# Mutating a minibinder against a zinc finger DksA/TraR C4-type domain-containing protein

The target was a zinc finger DksA/TraR C4-type domain-containing protein from Aquabacterium sp.

Target sequence: MTQLKQPAVAPPMVRGVKKPDGRRPMSIRNDTTQAGMQAARQALLNQRADLALEILSLRERLSQAAQGMPEATSGGSASAALGAEEDDCVSRLQHAQAELEAVLAALQRQDDGCWGECTLCGEAIAAARLQAMPSAALCLACQQDIERRGQRPA

Starting binder sequence: SLAGINLDALQKVYSDPERGIDYYLGAERISDKTARAHLFEEKDGKLTLTDKTYEFSIEFLKEIMRNPEAVIYSIIKDELQ

The two are predicted to dock like this:
């Protein structure tokens, strides 16, 4: 995903102000398409704020754990219990950060007019999938292909 | 009035302008050093407690409550990098 964040971002060239989604016909702007997009955007914005608060909380808990012992005592041997809690916070933080990145990318795709298109194959993502997961970047088939390739060597 | 939350000290943390909802945090002290922040929704002047909570140190929560939108926005900006 790094190619989307660097100075070579697509320049803001004029490319069809009336239809930023280059794949869709002009007649797609009926109530069904707009209502689904509006509902998804609200869900994404709520997720964005919630994930930001969760990341803040997890970062704070990790910062406190990384400073080590409470100031009142140093005689404990809580190494295994502390390590397990830190590992849990790191795992949750990584997951929340990945989710927030997916949410931010989906919001960017809405701004760019390509939300709802599979980023691997270009086909439309099913409306039910977008309703359940507004941040989805892949159609179900492409998602399953990636999961199969990650699970088995052949 | 819930679980010792000071409702007069709620602080707005973000909003959903498309739904017309503002979100607030209210703090509940759980120890000498930690607090639990409870998320509230306000819509049409009606405040409703959600079941979302976050745990912070009291010192960090004071910074969030002083300027919560700026702190949340900085996380969002960091993740956009």
């Amino acid at each position: 995903m790094t190619q989307l964040k660097q100075p070579a971002v697509a320049p803001p060239m004029v490319r069809g102000v009336k239809k930023p989604d280059g794949r869709r016909p002009m007649s797609i702007r009926n109530d069904t398409t707009q209502a689904g997009m509006q509902a998804a955007r609200q869900a994404l914005l709520n997720q964005r704020a919630d994930l930001a608060l969760e990341i803040l909380s997890l970062r704070e808990r990790l910062s406190q754990a990384a400073q080590g012992m409470p100031e009142a005592t140093s005689g404990g041997s809580a190494s295994a219990a502390l390590g397990a809690e830190e590992d849990d916070c790191v795992s949750r933080l990584q997951h929340a950060q990945a989710e927030l990145e997916a949410v931010l990318a989906a919001l960017q795709r809405q701004d760019d007019g390509c939300w709802g298109e599979c980023t691997l194959c270009g086909e439309a993502i099913a409306a039910a999938r977008l309703q359940a997961m507004p941040s989805a970047a892949l159609c179900l088939a492409c998602q399953q292909d990636i999961e199969r390739r990650g699970q088995r060597p052949a | 009035s819930l679980a010792g939350i000071n409702l007069d000290a709620l602080q707005k943390v973000y909003s959903d302008p498309e739904r017309g909802i503002d979100y607030y945090l209210g703090a509940e002290r759980i120890s000498d050093k930690t607090a639990r922040a409870h998320l509230f929704e306000e819509k049409d002047g009606k405040l409703t407690l959600t079941d979302k909570t976050y745990e912070f140190s009291i010192e960090f929560l004071k910074e969030i409550m002083r300027n919560p939108e700026a702190v949340i926005y900085s996380i969002i900006k960091d993740e956009l990098q």

All structures here are models, and every effect on binding is a prediction drawn from them rather than a measurement.

## Candidate 1: I75->E

The mutation I75->E, in the binder's second helix, was predicted to be deleterious relative to the starting design, which served as the first template (the best design so far). It exchanged a branched hydrocarbon side chain for a carboxylate. Neither sequence could be placed reliably on the target, so no particular contact accounted for the difference.

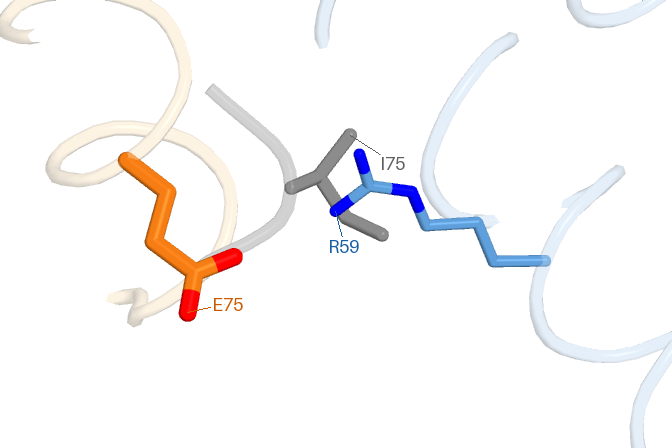
I75->E near target R59, with the old side chain in gray, the new one in orange and target residues in blue. Each close-up shows one of several predicted models, with close polar atoms joined by dashes; a bond that most other predictions lack is treated as absent in the text.

## Candidate 2: F60->E

With F60->E in its first helix, the binder scored below the template. The docking was uncertain both before and after. Replacing an aromatic ring with a charge can weaken a hydrophobic core or a binding surface, but the models did not show whether either happened.

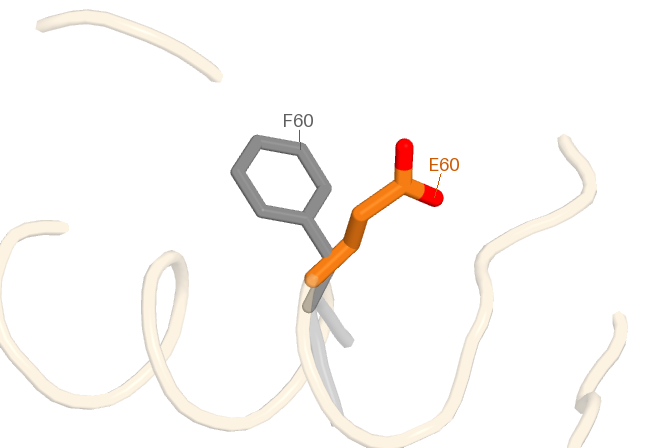
The F60->E site, with no target residue near enough to be drawn.

## Candidate 3: E55->T

E55->T, on the binder's fifth strand, was computed to be unfavorable. Threonine generally suits a β-strand, but it is shorter than glutamate and uncharged. The binder still had no well-defined position on the target, which left the result unexplained.

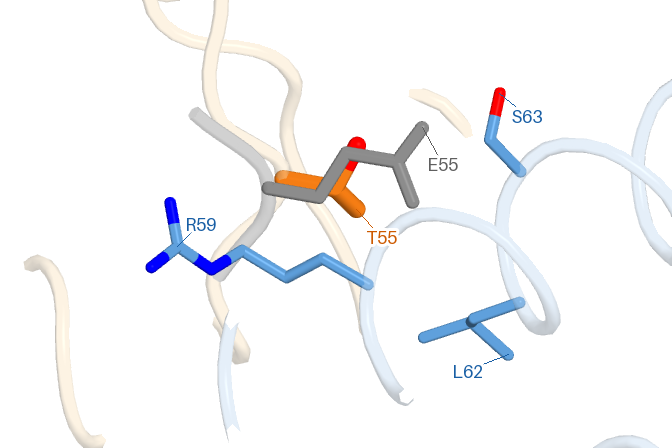
E55->T shown with target R59, L62 and S63.

## Candidate 4: Y23->Q

The candidate carrying Y23->Q on the second strand was inferior by the score. Glutamine kept the ability to form hydrogen bonds while giving up tyrosine's broad ring. Neither model offered dependable target contacts to compare.

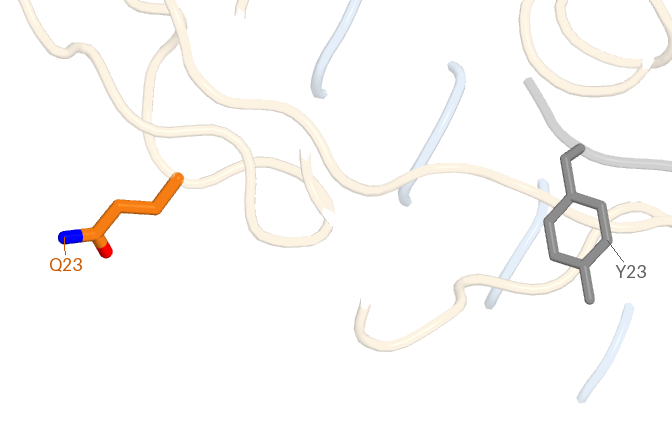
The Y23->Q site, where no target residue lies close enough to appear.

## Candidate 5: Y54->F

Y54->F, on the fifth strand, scored below the template. This conservative mutation removed only the hydroxyl group. That hinted at some value in the hydroxyl, although the uncertain placement of both binders prevented naming a partner for it.

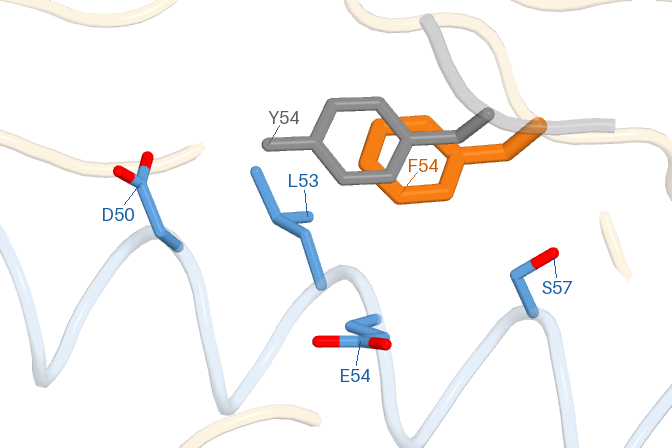
Y54->F shown with target D50, L53, E54 and S57.

## Candidate 6: K33->E

The loop mutation K33->E was predicted to be deleterious. Reversing a charge changes the electrostatics of the binder's surface, but with the binding mode still unresolved, the cause could not be traced. The starting design remained the template.

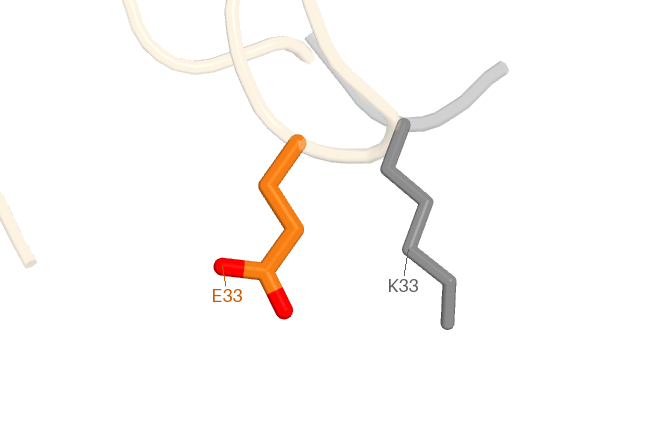
The K33->E site, with no target residue within drawing distance.

## Candidate 7: Y54->L

Y54->L was computed to be unfavorable. Leucine kept this fifth-strand position hydrophobic but supplied neither an aromatic ring nor a hydroxyl. As with phenylalanine, the complex was too uncertain for contacts to explain the outcome.

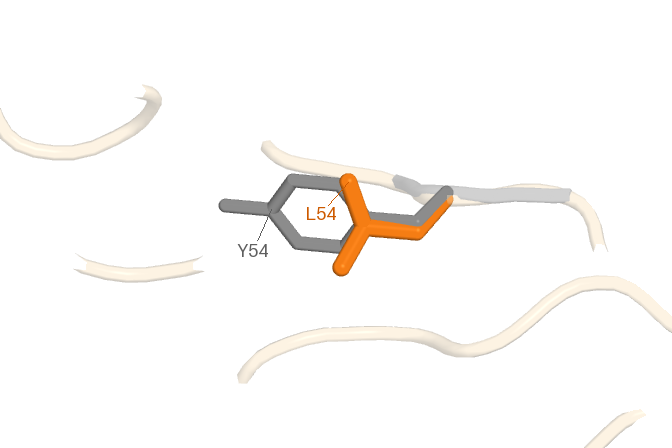
The Y54->L site, with no target residue near enough to be shown.

## Candidate 8: Y14->M

Y14->M, on the binder's first strand, was predicted to be strongly beneficial. Where the tyrosine version had no reliable placement, this binder adopted a well-defined one, with M14 resting against target N46 and A49.

These target residues lie about a turn apart on a helix, and alanine's small side chain leaves room for a close approach. A slender, flexible methionine plausibly fitted this surface better than a rigid ring. The candidate became the template.

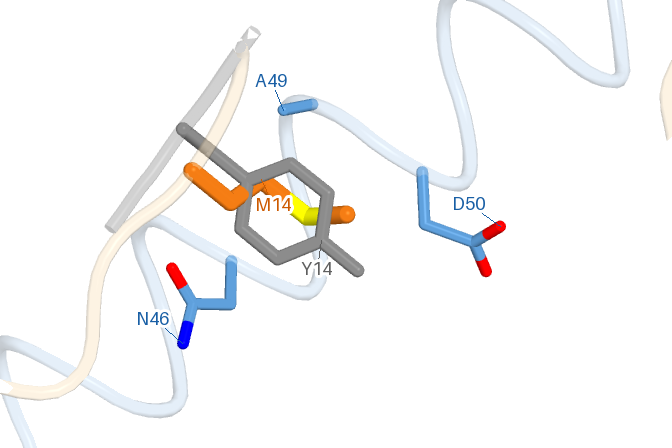
Y14->M shown with target N46, A49 and D50.

## Candidate 9: L80->I

L80->I, near the end of the second helix, scored far below the new template. Binder L80 had lain against target L104, and with isoleucine the model no longer settled on a binding mode.

The two side chains are isomers, so hydrophobicity alone was an unlikely explanation. Isoleucine branches next to the backbone, which changes its shape and makes it somewhat less suited to a helix. Either property could have disturbed the leucine-to-leucine contact.

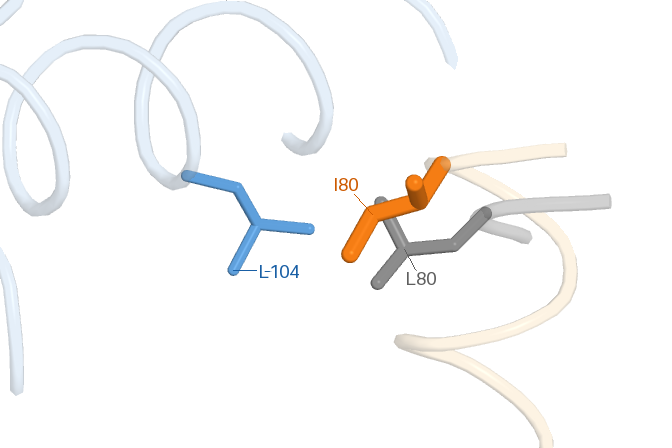
L80->I shown with target L104.

## Candidate 10: Y54->V

The fifth-strand mutation Y54->V was computed to be highly unfavorable. In the template, binder Y54 formed a hydrogen bond with target D50 and leaned against target L53 and E54. The valine version could not be docked with confidence.

Tyrosine appeared to do two jobs, covering the helix surface with its ring and reaching a carboxylate with its hydroxyl. Valine is too short for the first and has no donor for the second. The earlier phenylalanine and leucine variants also lacked that hydroxyl, though they were tested in a binder whose placement was uncertain.

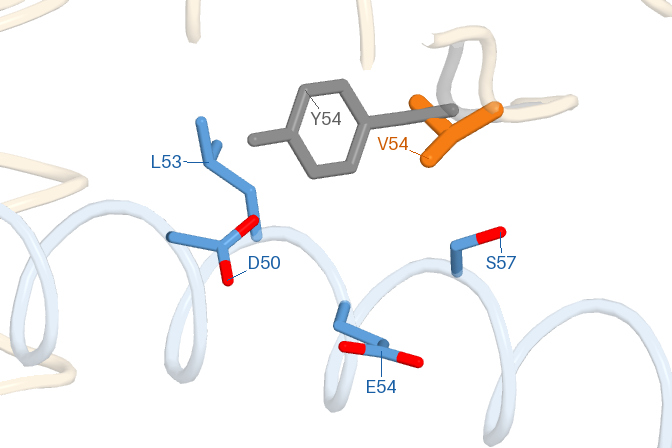
Y54->V shown with target D50, L53, E54 and S57.

## Candidate 11: E79->L

E79->L, in the second helix, was superior by the score. Binder E79 had formed a salt bridge with target R59 and a hydrogen bond with target Q97, while touching target I55, Q97 and L100. Leucine gave up the polar bonds and the I55 contact, and nestled against target Q97, L100 and E101. Elsewhere, binder S15 gained a hydrogen bond to target Q42.

Losing a salt bridge was therefore compatible with a better prediction. Burying a carboxylate beside hydrophobic residues carries a desolvation cost, and leucine probably avoided that cost while removing a negative charge near target E101. The new S15 bond may also have contributed. L79 was carried forward with M14.

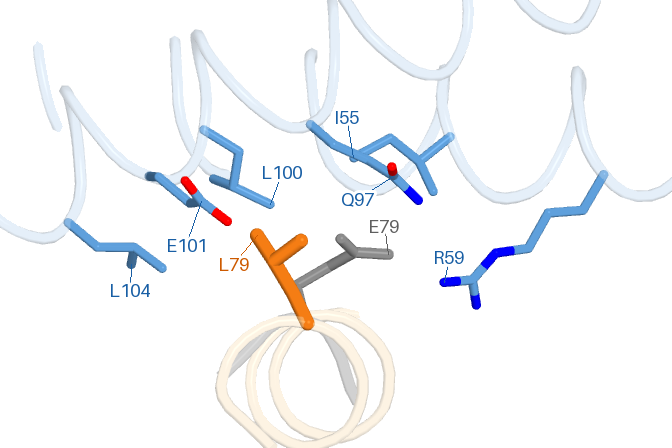
E79->L shown with target I55, R59, Q97, L100, E101 and L104.

## Candidate 12: E69->K

The second-helix mutation E69->K was predicted to be severely deleterious. Binder E69 had no persistent contact with the target in this template, yet the lysine version lost its defined placement.

Direct contacts did not explain this. One possibility was electrostatic, since target R48 lay nearby and would tend to attract glutamate and repel lysine, even without touching either.

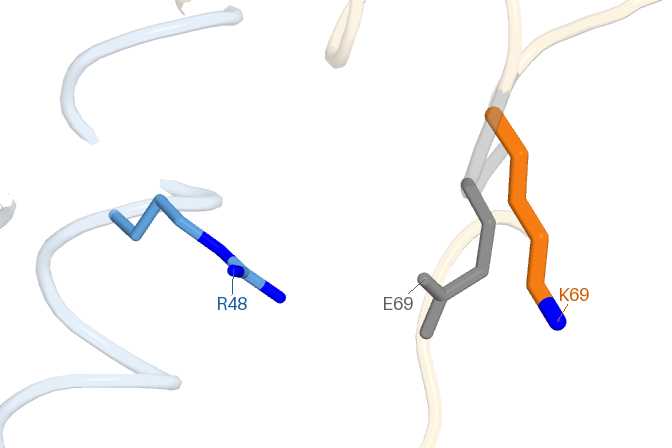
E69->K shown with target R48.

## Candidate 13: Y54->K

With Y54->K on the fifth strand, the candidate was far inferior by the score. The template's tyrosine still bonded to target D50 and covered target L53 and E54, whereas the lysine version had no dependable binding mode.

Lysine could in principle pair with either of those acidic residues. The result suggested that a complementary charge on a flexible chain could not replace a flat ring holding a hydrogen-bond donor in a fixed position.

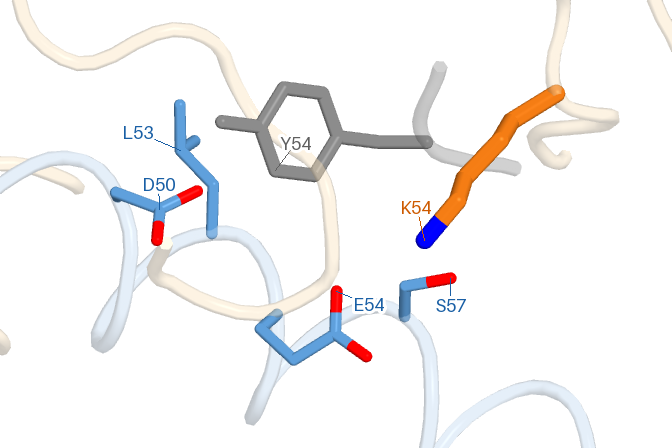
Y54->K shown with target D50, L53, E54 and S57.

## Candidate 14: Y23->R

Y23->R, on the second strand, scored well below the template. Binder Y23 had only grazed target N46, but with arginine the binder's position became uncertain.

So marginal a contact could hardly explain so large a change. Because glutamine had also been unfavorable here, the ring may have supported the binder's own fold or held neighboring interface residues in place.

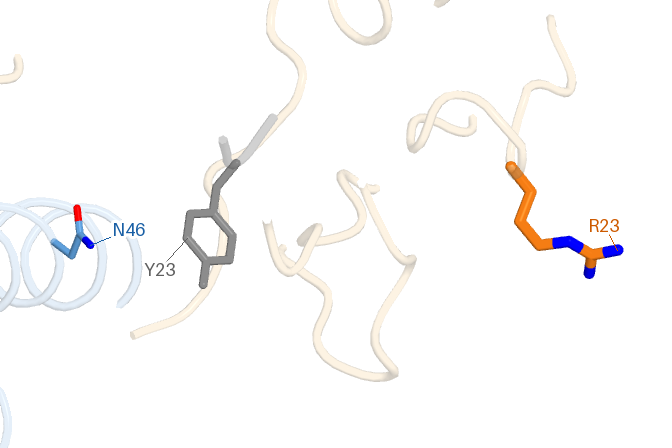
Y23->R shown with target N46.

## Candidate 15: Y73->E

Y73->E, in the second helix, was computed to be favorable. Binder Y73 had made no lasting target contact, whereas E73 formed a salt bridge with target R48. Binder I72 also came to rest against that arginine, while binder I64 lost its contact with target L56.

An idle side chain had thus acquired a charged partner, and the gains around R48 apparently outweighed the lost contact. This fitted the electrostatic reading of E69->K, one helical turn away. E73 joined M14 and L79 in the template.

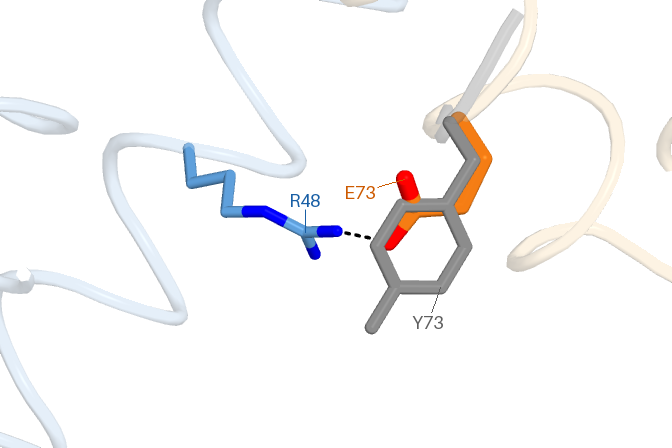
Y73->E shown with target R48.

## Candidate 16: E73->P

E73->P was predicted to be strongly deleterious. It removed the glutamate that paired with target R48, and the complex became poorly defined.

The missing salt bridge was probably only part of the cause, because the earlier tyrosine had supported a defined complex without it. Proline lacks a backbone amide hydrogen and tends to kink a helix, so it may have displaced other contact residues along the binder's second helix.

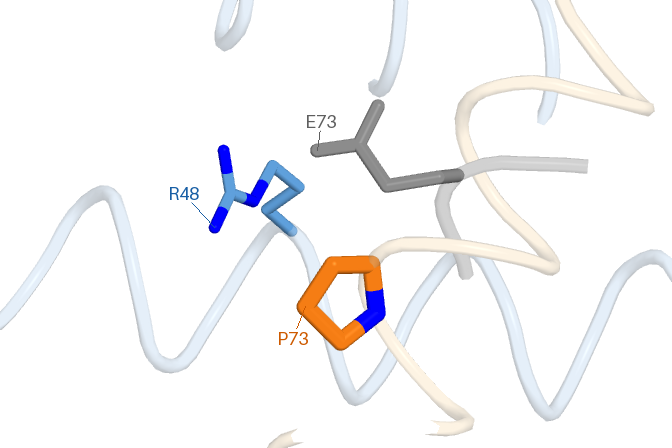
E73->P shown with target R48.

## Candidate 17: Y54->V

Tested again, now in the template containing L79 and E73, Y54->V was computed to be highly unfavorable. Binder Y54 had retained its hydrogen bond to target D50 and its contacts with target L53 and E54, and valine again left the docking unresolved. The gains in the second helix evidently did not compensate for losing this fifth-strand residue.

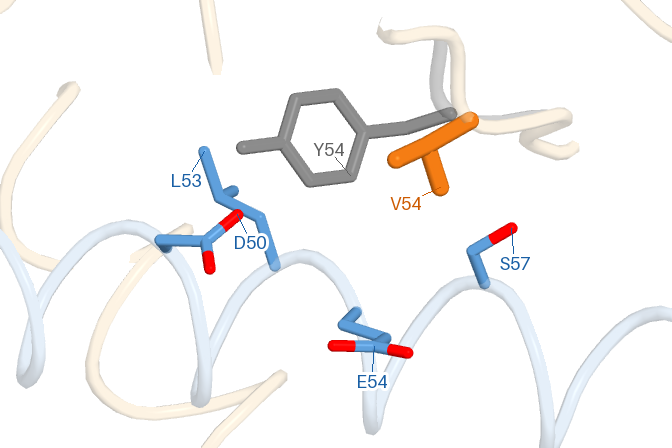
Y54->V shown with target D50, L53, E54 and S57.

## The resulting design

The best design was candidate 15, carrying Y14->M + E79->L + Y73->E. It scored far above the starting design and had a confidently modeled interface.

Final binder sequence: SLAGINLDALQKVMSDPERGIDYYLGAERISDKTARAHLFEEKDGKLTLTDKTYEFSIEFLKEIMRNPEAVIESIIKDLLQ

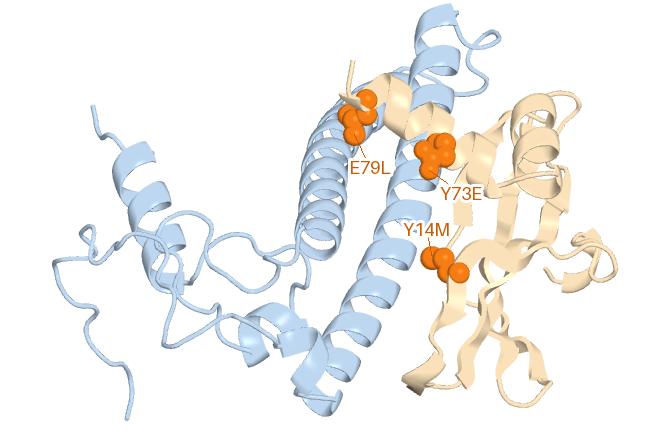
The whole final complex, with the target in pale blue, the binder in pale orange and the side chains that differ from the start as orange spheres.

## What the predictions favor for this target

The modeled site was a helical surface with hydrophobic patches flanked by charges. At one end, the predictions favored flexible, nonpolar M14 over tyrosine against target N46 and A49. Beside it, binder S15 hydrogen-bonded to target Q42 and N46, and binder P17 touched Q42.

On the fifth strand, they favored tyrosine at binder position 54 over every replacement tried, apparently for its ring against target L53 and E54 and its hydroxyl toward target D50. Binder K52 formed salt bridges with the same acidic pair, and the backbone of binder E55 bonded to target S57.

Binder F56, F60, I64, I72 and I75 together covered the hydrophobic stretch formed by target A49, A52, L53, I55 and L56, though of these binder residues only F60 and I75 were mutated, both before the docking was defined. Binder I76, L79 and L80 extended the nonpolar contact to target L100 and L104, with leucine preferred at both 79 and 80. Acidic side chains suited the target's arginines: in the final model, binder E69 and E73 paired with R48, and binder D78 with R59.

For the binder, the predictions argue against a positive charge at 69, proline at 73, isoleucine at 80, glutamate at 60, 75 or 79, and giving up the tyrosine at 23 or 54. They favor closely fitting nonpolar side chains over the target's hydrophobic patches, with complementary charges around the rim.